# Reading a nanobody interface, mutant by mutant

Our target is a secreted protein, or possibly one domain of it, and our binder is a nanobody.

The target sequence: MKMRAIAGFAMIGLWGAIASAQAQDKVVQPQQTFSFMPNAYGCLSKDKFDSADQHAQAGEQQKMQEFFTGFQCIPAPEGAHFRVVQVVGHDVEFVNAANSDTQGLWTADRFIKQ

The starting nanobody: QWQLVESGGGLVQAGGSLRLSCTASGFTISDYIVGWYRQTAGNEREWVAFILKSGMIIYADSVKGRFTISRDNAKNTVYLQMNSLKPEDTAVYYCAAGNIDEEKSKHWGQGTPVTVSS

The two are predicted to dock like this:
């Protein structure tokens, strides 16, 4: 029975061909439409997102959570379509895909499903 | 002087509809993000829907396609139209208005209970 796990690894050649199809993440572009990766969030300003993300990366869960209870940040749904307004480094401003508004929420490019 | 008043909750059979209202007094609702939250017994309030100053709308995945948030600036009111209701939608529904300023999120209503019977 454990020999079947080795047969699963023998299919790496097939996955190698898929990997050569270049799982290159495109650089996020203005006006690009997208959906979110799981566990994404957006914040009201770039500065608020940067602050929340610094706390998240530092493992400071309680301080991170204050951004959500204070309406500074909200969870992003996976099932909706959004549009990039602008990109500043790794920070991305976004709006609903059908919306012509230029002011939206801020997130990170790592949360954008390519 | 700031007030948010929720209304429109009640008892409804599964598959039914309700329209919740969140009316602001003492401030202009379109100057703020308005969110709907809900809370079941023994749990934290969970996010349901937001409408931003710009009119951008975001729904929780659990309600997308069934609930619609809207804003009527002339009535200083935000609505939550809830269709195809399920027993798991049973909760006390709260609206809140917030801004980039951390203190603005303190403007919560008292809540309006919604019960969806099977």

Residues are numbered sequentially along each chain, not by an antibody scheme. The site on the target combines loop residues such as Leu44, Phe71, Gln72 and Pro77, strand residues such as Ile74, Phe94 to Asn96 and Leu105, and Lys48 on a helix. The nanobody meets it with its three binding loops, the CDRs, and part of its framework.

Every structure here is predicted and every binding outcome is inferred from those predictions; nothing is measured. Each mutant is made from the best design so far, the incumbent, and compared with it.

## 1. I33H

We begin in CDR1, where the binder's Ile33 rests against the target's Leu44, and make the mutation I33H. What follows for predicted binding is a large enhancement, and this mutant becomes the incumbent.

His33 still lies against Leu44. Elsewhere, binder Trp47 picks up target Ile74 and Pro77, binder Phe50 reaches Leu44, and binder Trp108 leaves target Phe71. Perhaps a flat ring in place of a branched chain lets the surrounding surface settle better.

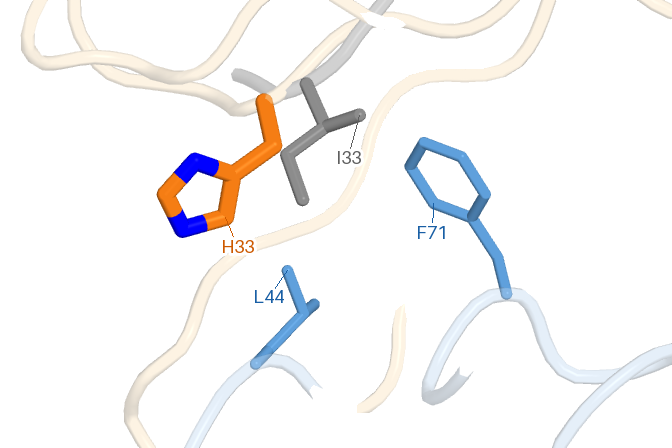
I33H beside target Leu44 and Phe71, with the old side chain in gray, the new one in orange and target residues in blue. In every panel, a dashed line is a polar contact in that particular model; the discussion ignores those that don't recur across predictions.

## 2. F50V and M56Y

In CDR2, Phe50 touches target Leu44, Phe71 and Ile74, while Met56 lies along target Phe94, Val95 and Asn96. With F50V and M56Y together, modelled binding deteriorates sharply, and the incumbent stays.

The mutant cannot be placed reliably on the target. Valine may leave a gap, or tyrosine may be too bulky, but we cannot separate their effects.

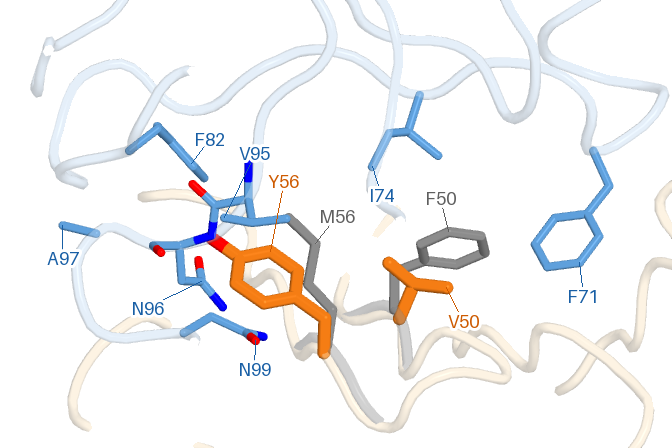
F50V and M56Y laid onto the incumbent's pose, near target Phe71, Ile74, Phe82, Val95 and Asn96.

## 3. M56S

Now M56S alone puts a small polar side chain where the binder's methionine covers target Phe94 to Asn96. It would seem to leave predicted affinity far lower, so we keep Met56.

Ser56 touches only the target's Asn99. It is probably too short and too polar to cover the same patch.

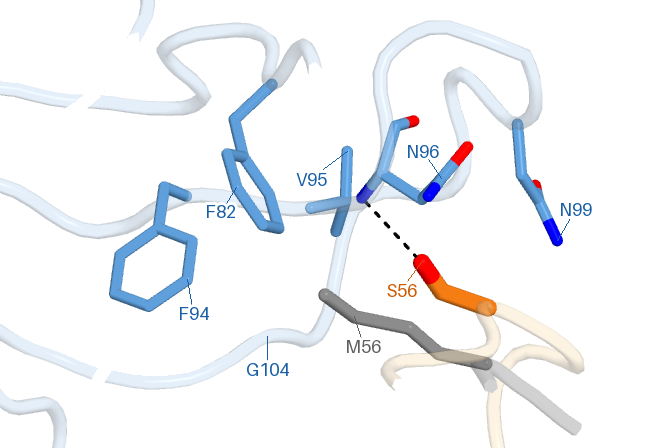
M56S with target Phe94, Val95, Asn96 and Asn99.

## 4. M56L

M56L offers that same target strand a hydrophobic side chain close to methionine's size. The binder is now expected to bind far less readily, and the mutant is set aside.

No dependable bound arrangement emerges, so we have no contacts to read. Hydrophobicity alone appears insufficient; the patch may need methionine's reach and unbranched flexibility.

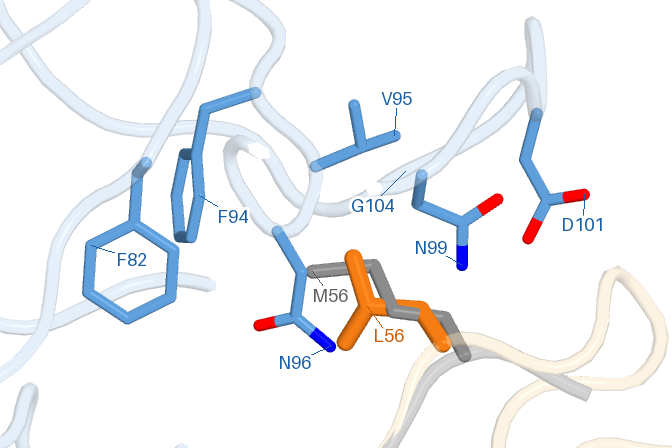
M56L with target Phe82, Phe94, Val95 and Asn96.

## 5. Y59R

Further along CDR2, Tyr59 only grazes target Pro77. The binder is changed by Y59R, and the computed result is impaired binding. Tyrosine stays.

Arg59 is just as peripheral, while binder Ile58 and Ile100 gain contact with target Ile74 and Ser45, respectively. These contacts do not explain the loss.

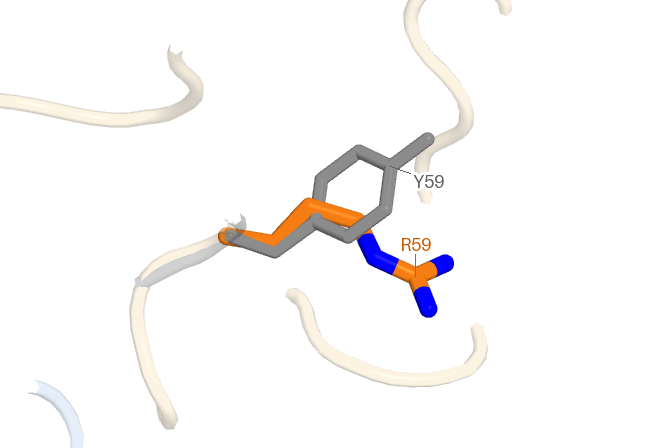
Y59R, with no target residue close enough to be drawn.

## 6. L52V

Leu52, also in CDR2, sits against target Gly104 and Leu105. With L52V, predicted binding deteriorates relative to the incumbent, which keeps its place.

Val52 loses Gly104 and scarcely reaches Leu105. Both side chains are hydrophobic, so the likely problem is valine's shorter reach.

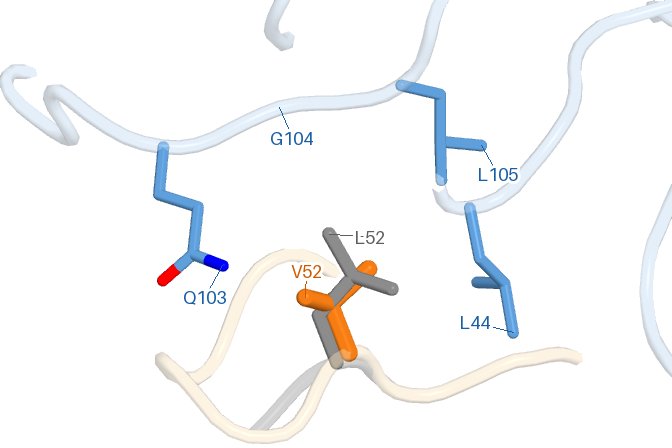
L52V with target Leu44, Gln103, Gly104 and Leu105.

## 7. G35L

Back in CDR1, Gly35 has no side chain and hardly meets target Phe71. G35L appears to leave modelled affinity higher, and we carry it forward.

Leu35 presses against the Phe71 ring, plausibly filling empty space with hydrophobic surface. The neighbours adjust: binder Ile100 gains target Ser45, binder Trp47 loses target Pro77, and binder Phe50 gives up target Phe71 and Ile74.

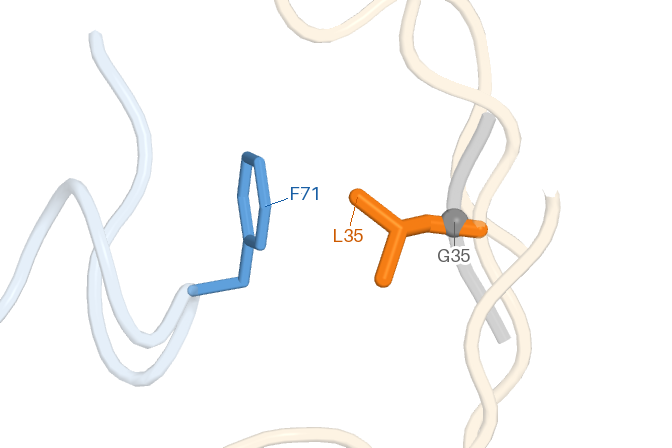
G35L beside target Phe71.

## 8. H33I

The binder's His33 rests on target Leu44, and H33I restores the starting residue, now with Leu35 nearby. This mutant is predicted to bind less readily, so histidine remains.

Ile33 also touches Leu44, but binder Phe50 shifts from Leu44 to target Ile74. In both backgrounds, then, histidine goes with contact between Phe50 and Leu44, which suggests that it acts partly through its neighbours.

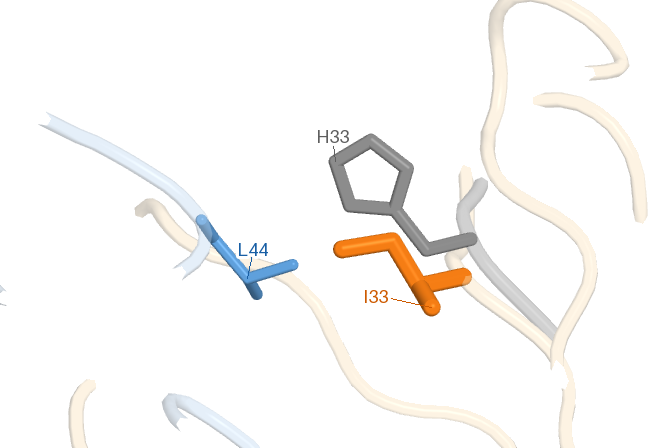
H33I beside target Leu44.

## 9. N99S

We move to CDR3, where the binder's Asn99 just brushes target Gln72. The mutation N99S has no net effect on computed binding, and the incumbent stands.

Ser99 is similarly marginal, although binder Trp108 regains target Phe71. Presumably neither polar side chain contributes much.

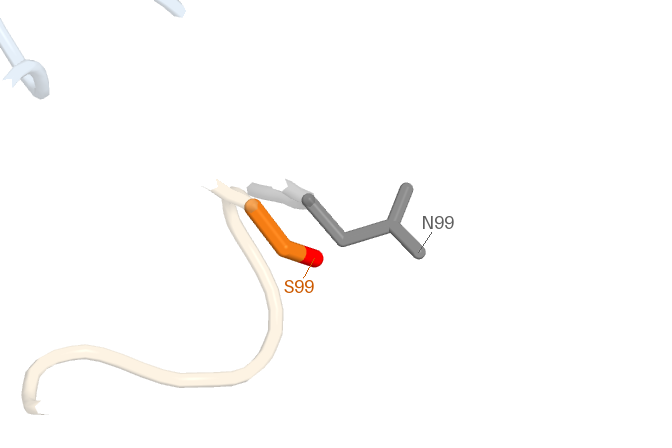
N99S, with no target residue near enough to appear.

## 10. I100D

Next door, Ile100 lies against target Leu44 and Ser45, and I100D replaces it with a negatively charged residue. Predicted binding holds about steady, and we keep isoleucine.

Asp100 loses that packing but makes a hydrogen bond through its backbone to target Lys48, while binder Phe50 recovers target Ile74. The gains and losses may roughly cancel.

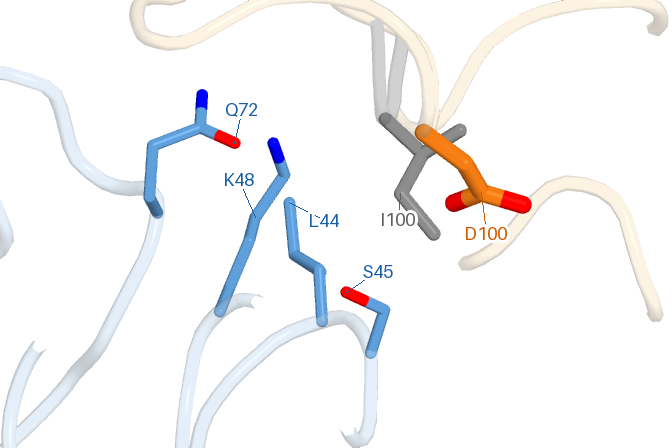
I100D with target Leu44, Ser45, Lys48 and Gln72.

## 11. S54R

Ser54 in CDR2 skims target Asp101 and Gln103. S54R would seem to leave expected affinity about where it was, and it is not adopted.

Arg54 lies against Gln103 and hydrogen-bonds to it, and binder Lys106 and Trp108 gain target Gly70 and Phe71, respectively. A new hydrogen bond may only repay the cost of displacing water and restraining a long side chain.

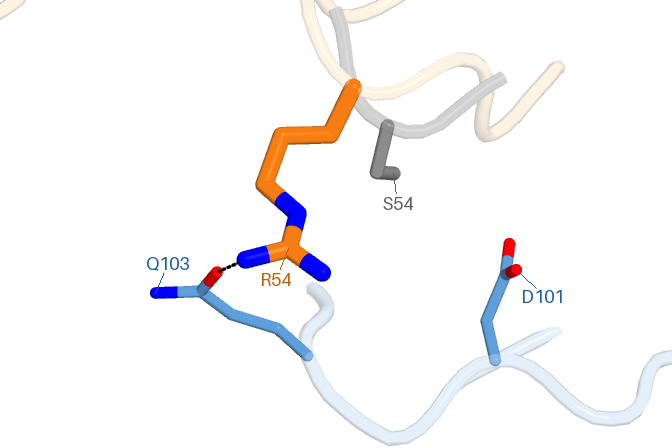
S54R with target Asp101 and Gln103.

## 12. M56D

In the present incumbent, Met56 touches target Phe94, Val95 and Gly104. Given M56D, the binder is predicted to engage the target far less readily, and methionine stays.

Asp56 contacts target Asn96 and Asn99, hydrogen-bonding to the latter and to the backbone of the former. Binder Trp47 regains target Pro77, and binder Phe50 regains target Ile74. Apparently none of this makes up for uncovering hydrophobic surface and bringing a charge beside it.

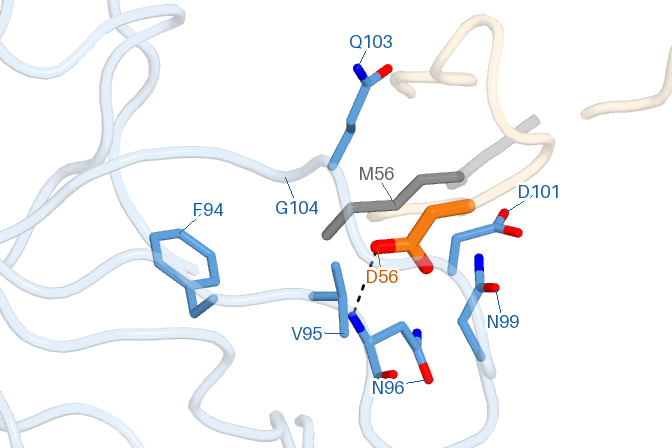
M56D with target Phe94, Val95, Asn96, Asn99 and Gly104.

## 13. M56N

M56N replaces the same methionine, on target Phe94, Val95 and Gly104, with aspartate's neutral counterpart. What follows is a large impairment of modelled binding, and the incumbent is unchanged.

Asn56 keeps Val95, hydrogen-bonds to the backbone of target Asn96, and uses its own backbone to bond to target Asp101. Binder Ser54 gains a bond to the backbone of target Gln103, binder Phe50 gains target Ile74, and binder Ile100 loses target Leu44. Charge is therefore unlikely to be the whole story: serine, leucine, aspartate and asparagine all lack methionine's long, slender shape.

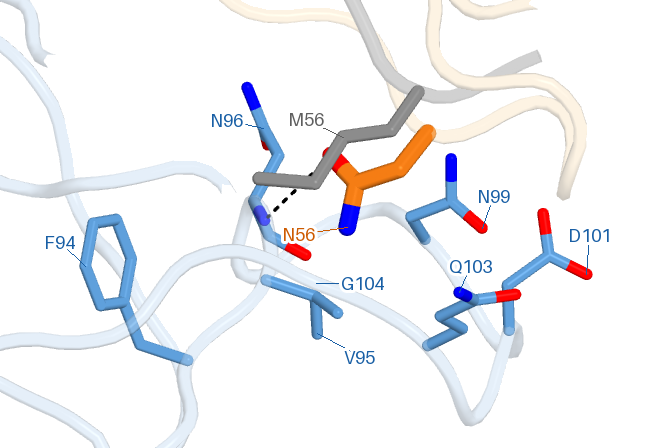
M56N with target Phe94, Val95, Asn96, Asp101 and Gln103.

## 14. F50M

The binder's Phe50 currently leans only on target Leu44. With F50M, computed binding improves, and we have a new incumbent.

Met50 touches the same residue, so the contacts alone give no explanation. One possibility is that a flexible chain fits more comfortably than a rigid ring now that the binder carries Leu35.

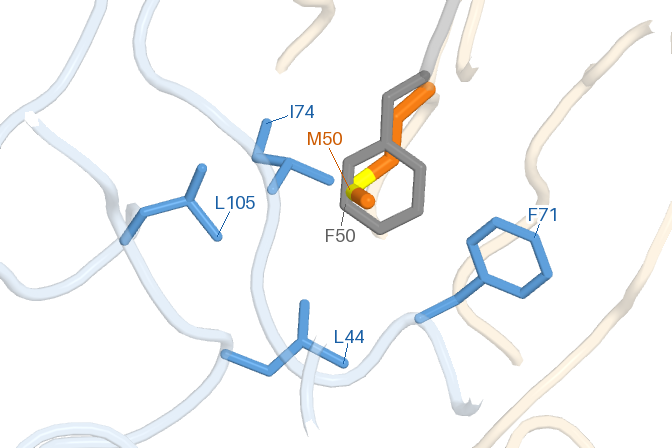
F50M with target Leu44, Phe71, Ile74 and Leu105.

## 15. G98R

Gly98 in CDR3 has no consistent partner on the target. G98R appears to leave predicted affinity higher, and it is carried forward.

Arg98 makes only glancing contact with target Leu44, Gly70, Phe71 and Gln72, with no salt bridge to credit. Replacing glycine may steady the loop or loosely fill some space.

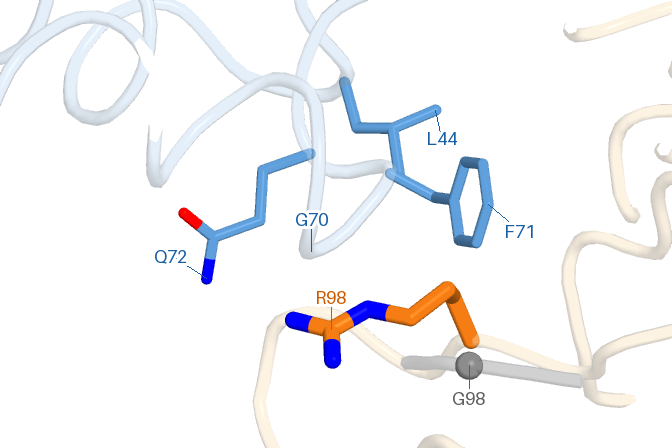
G98R with target Leu44, Gly70, Phe71 and Gln72.

## 16. R98T and E102D

R98T shortens the CDR3 residue that skims target Leu44 and Gly70 to Gln72, while E102D shortens another that has no lasting target contact in the incumbent. With both, the binder is expected to bind more readily, and this mutant takes over.

Thr98 rests on target Phe71 and hydrogen-bonds to Gln72, while Asp102 has no regular partner. Binder Met50 gains target Leu105. Meanwhile, binder Leu35 leaves target Phe71, binder Met56 leaves target Phe94, and binder Ser54 loses its bond to the backbone of target Gln103. Threonine's methyl and hydroxyl groups could suit an aromatic ring beside an amide, but neither mutation is tested alone, so the credit belongs to the pair.

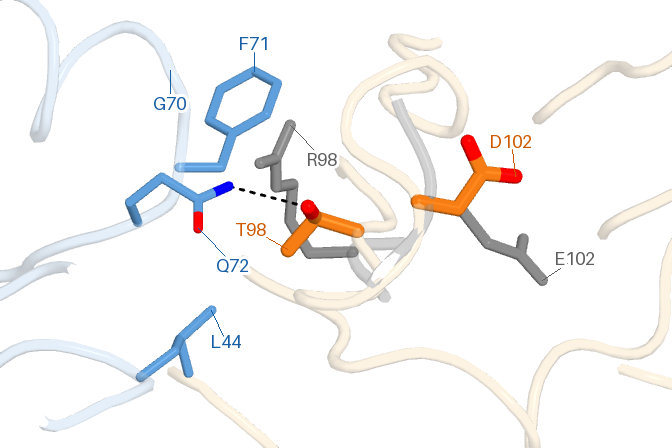
R98T and E102D with target Leu44, Gly70, Phe71 and Gln72.

## What this target wants

Mutant 16 is the best of the series. It differs from the start by I33H, G35L, F50M, G98T and E102D, and is predicted to bind far better, with a confidently modelled interface.

Its sequence: QWQLVESGGGLVQAGGSLRLSCTASGFTISDYHVLWYRQTAGNEREWVAMILKSGMIIYADSVKGRFTISRDNAKNTVYLQMNSLKPEDTAVYYCAATNIDDEKSKHWGQGTPVTVSS

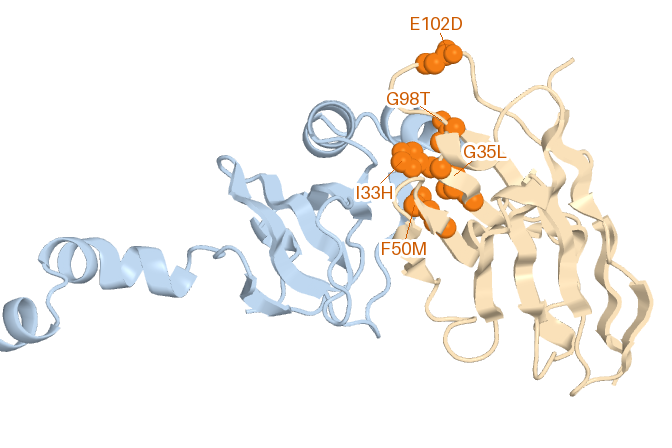
The whole final complex, with the target in pale blue, the binder in pale orange and side chains that differ from the start as orange spheres.

The predictions favor a largely hydrophobic binding face. The binder's Tyr37, Ala96, Thr98, Lys106 and Trp108 gather around target Phe71. Its His33, Met50 and Ile100 cover target Leu44, and its Trp47 and Ile58 lie along the target from Ile74 to Pro77. Polar contacts complete the fit: the backbone of binder Ile57 bonds to target Asn96, binder Asp61 bonds to the backbone of target Glu78 and Gly79, and binder Glu103 forms a salt bridge with target Lys48.

On the binder, the clearest predicted preference is for methionine at 56, against the target strand around Val95. The predictions also favor histidine over isoleucine at 33, leucine's reach at 52, leucine over glycine at 35 and, in that setting, flexible methionine at 50. Position 98 does better with a side chain, and best as threonine paired with Asp102.

They argue against shorter polar residues or leucine at 56, the combination of Val50 and Tyr56, valine at 52 and arginine at 59. The mutations tried at 54, 99 and 100 make little predicted difference. Above all, the predictions favor keeping well-fitted hydrophobic side chains in CDR2, even when a replacement offers more hydrogen bonds.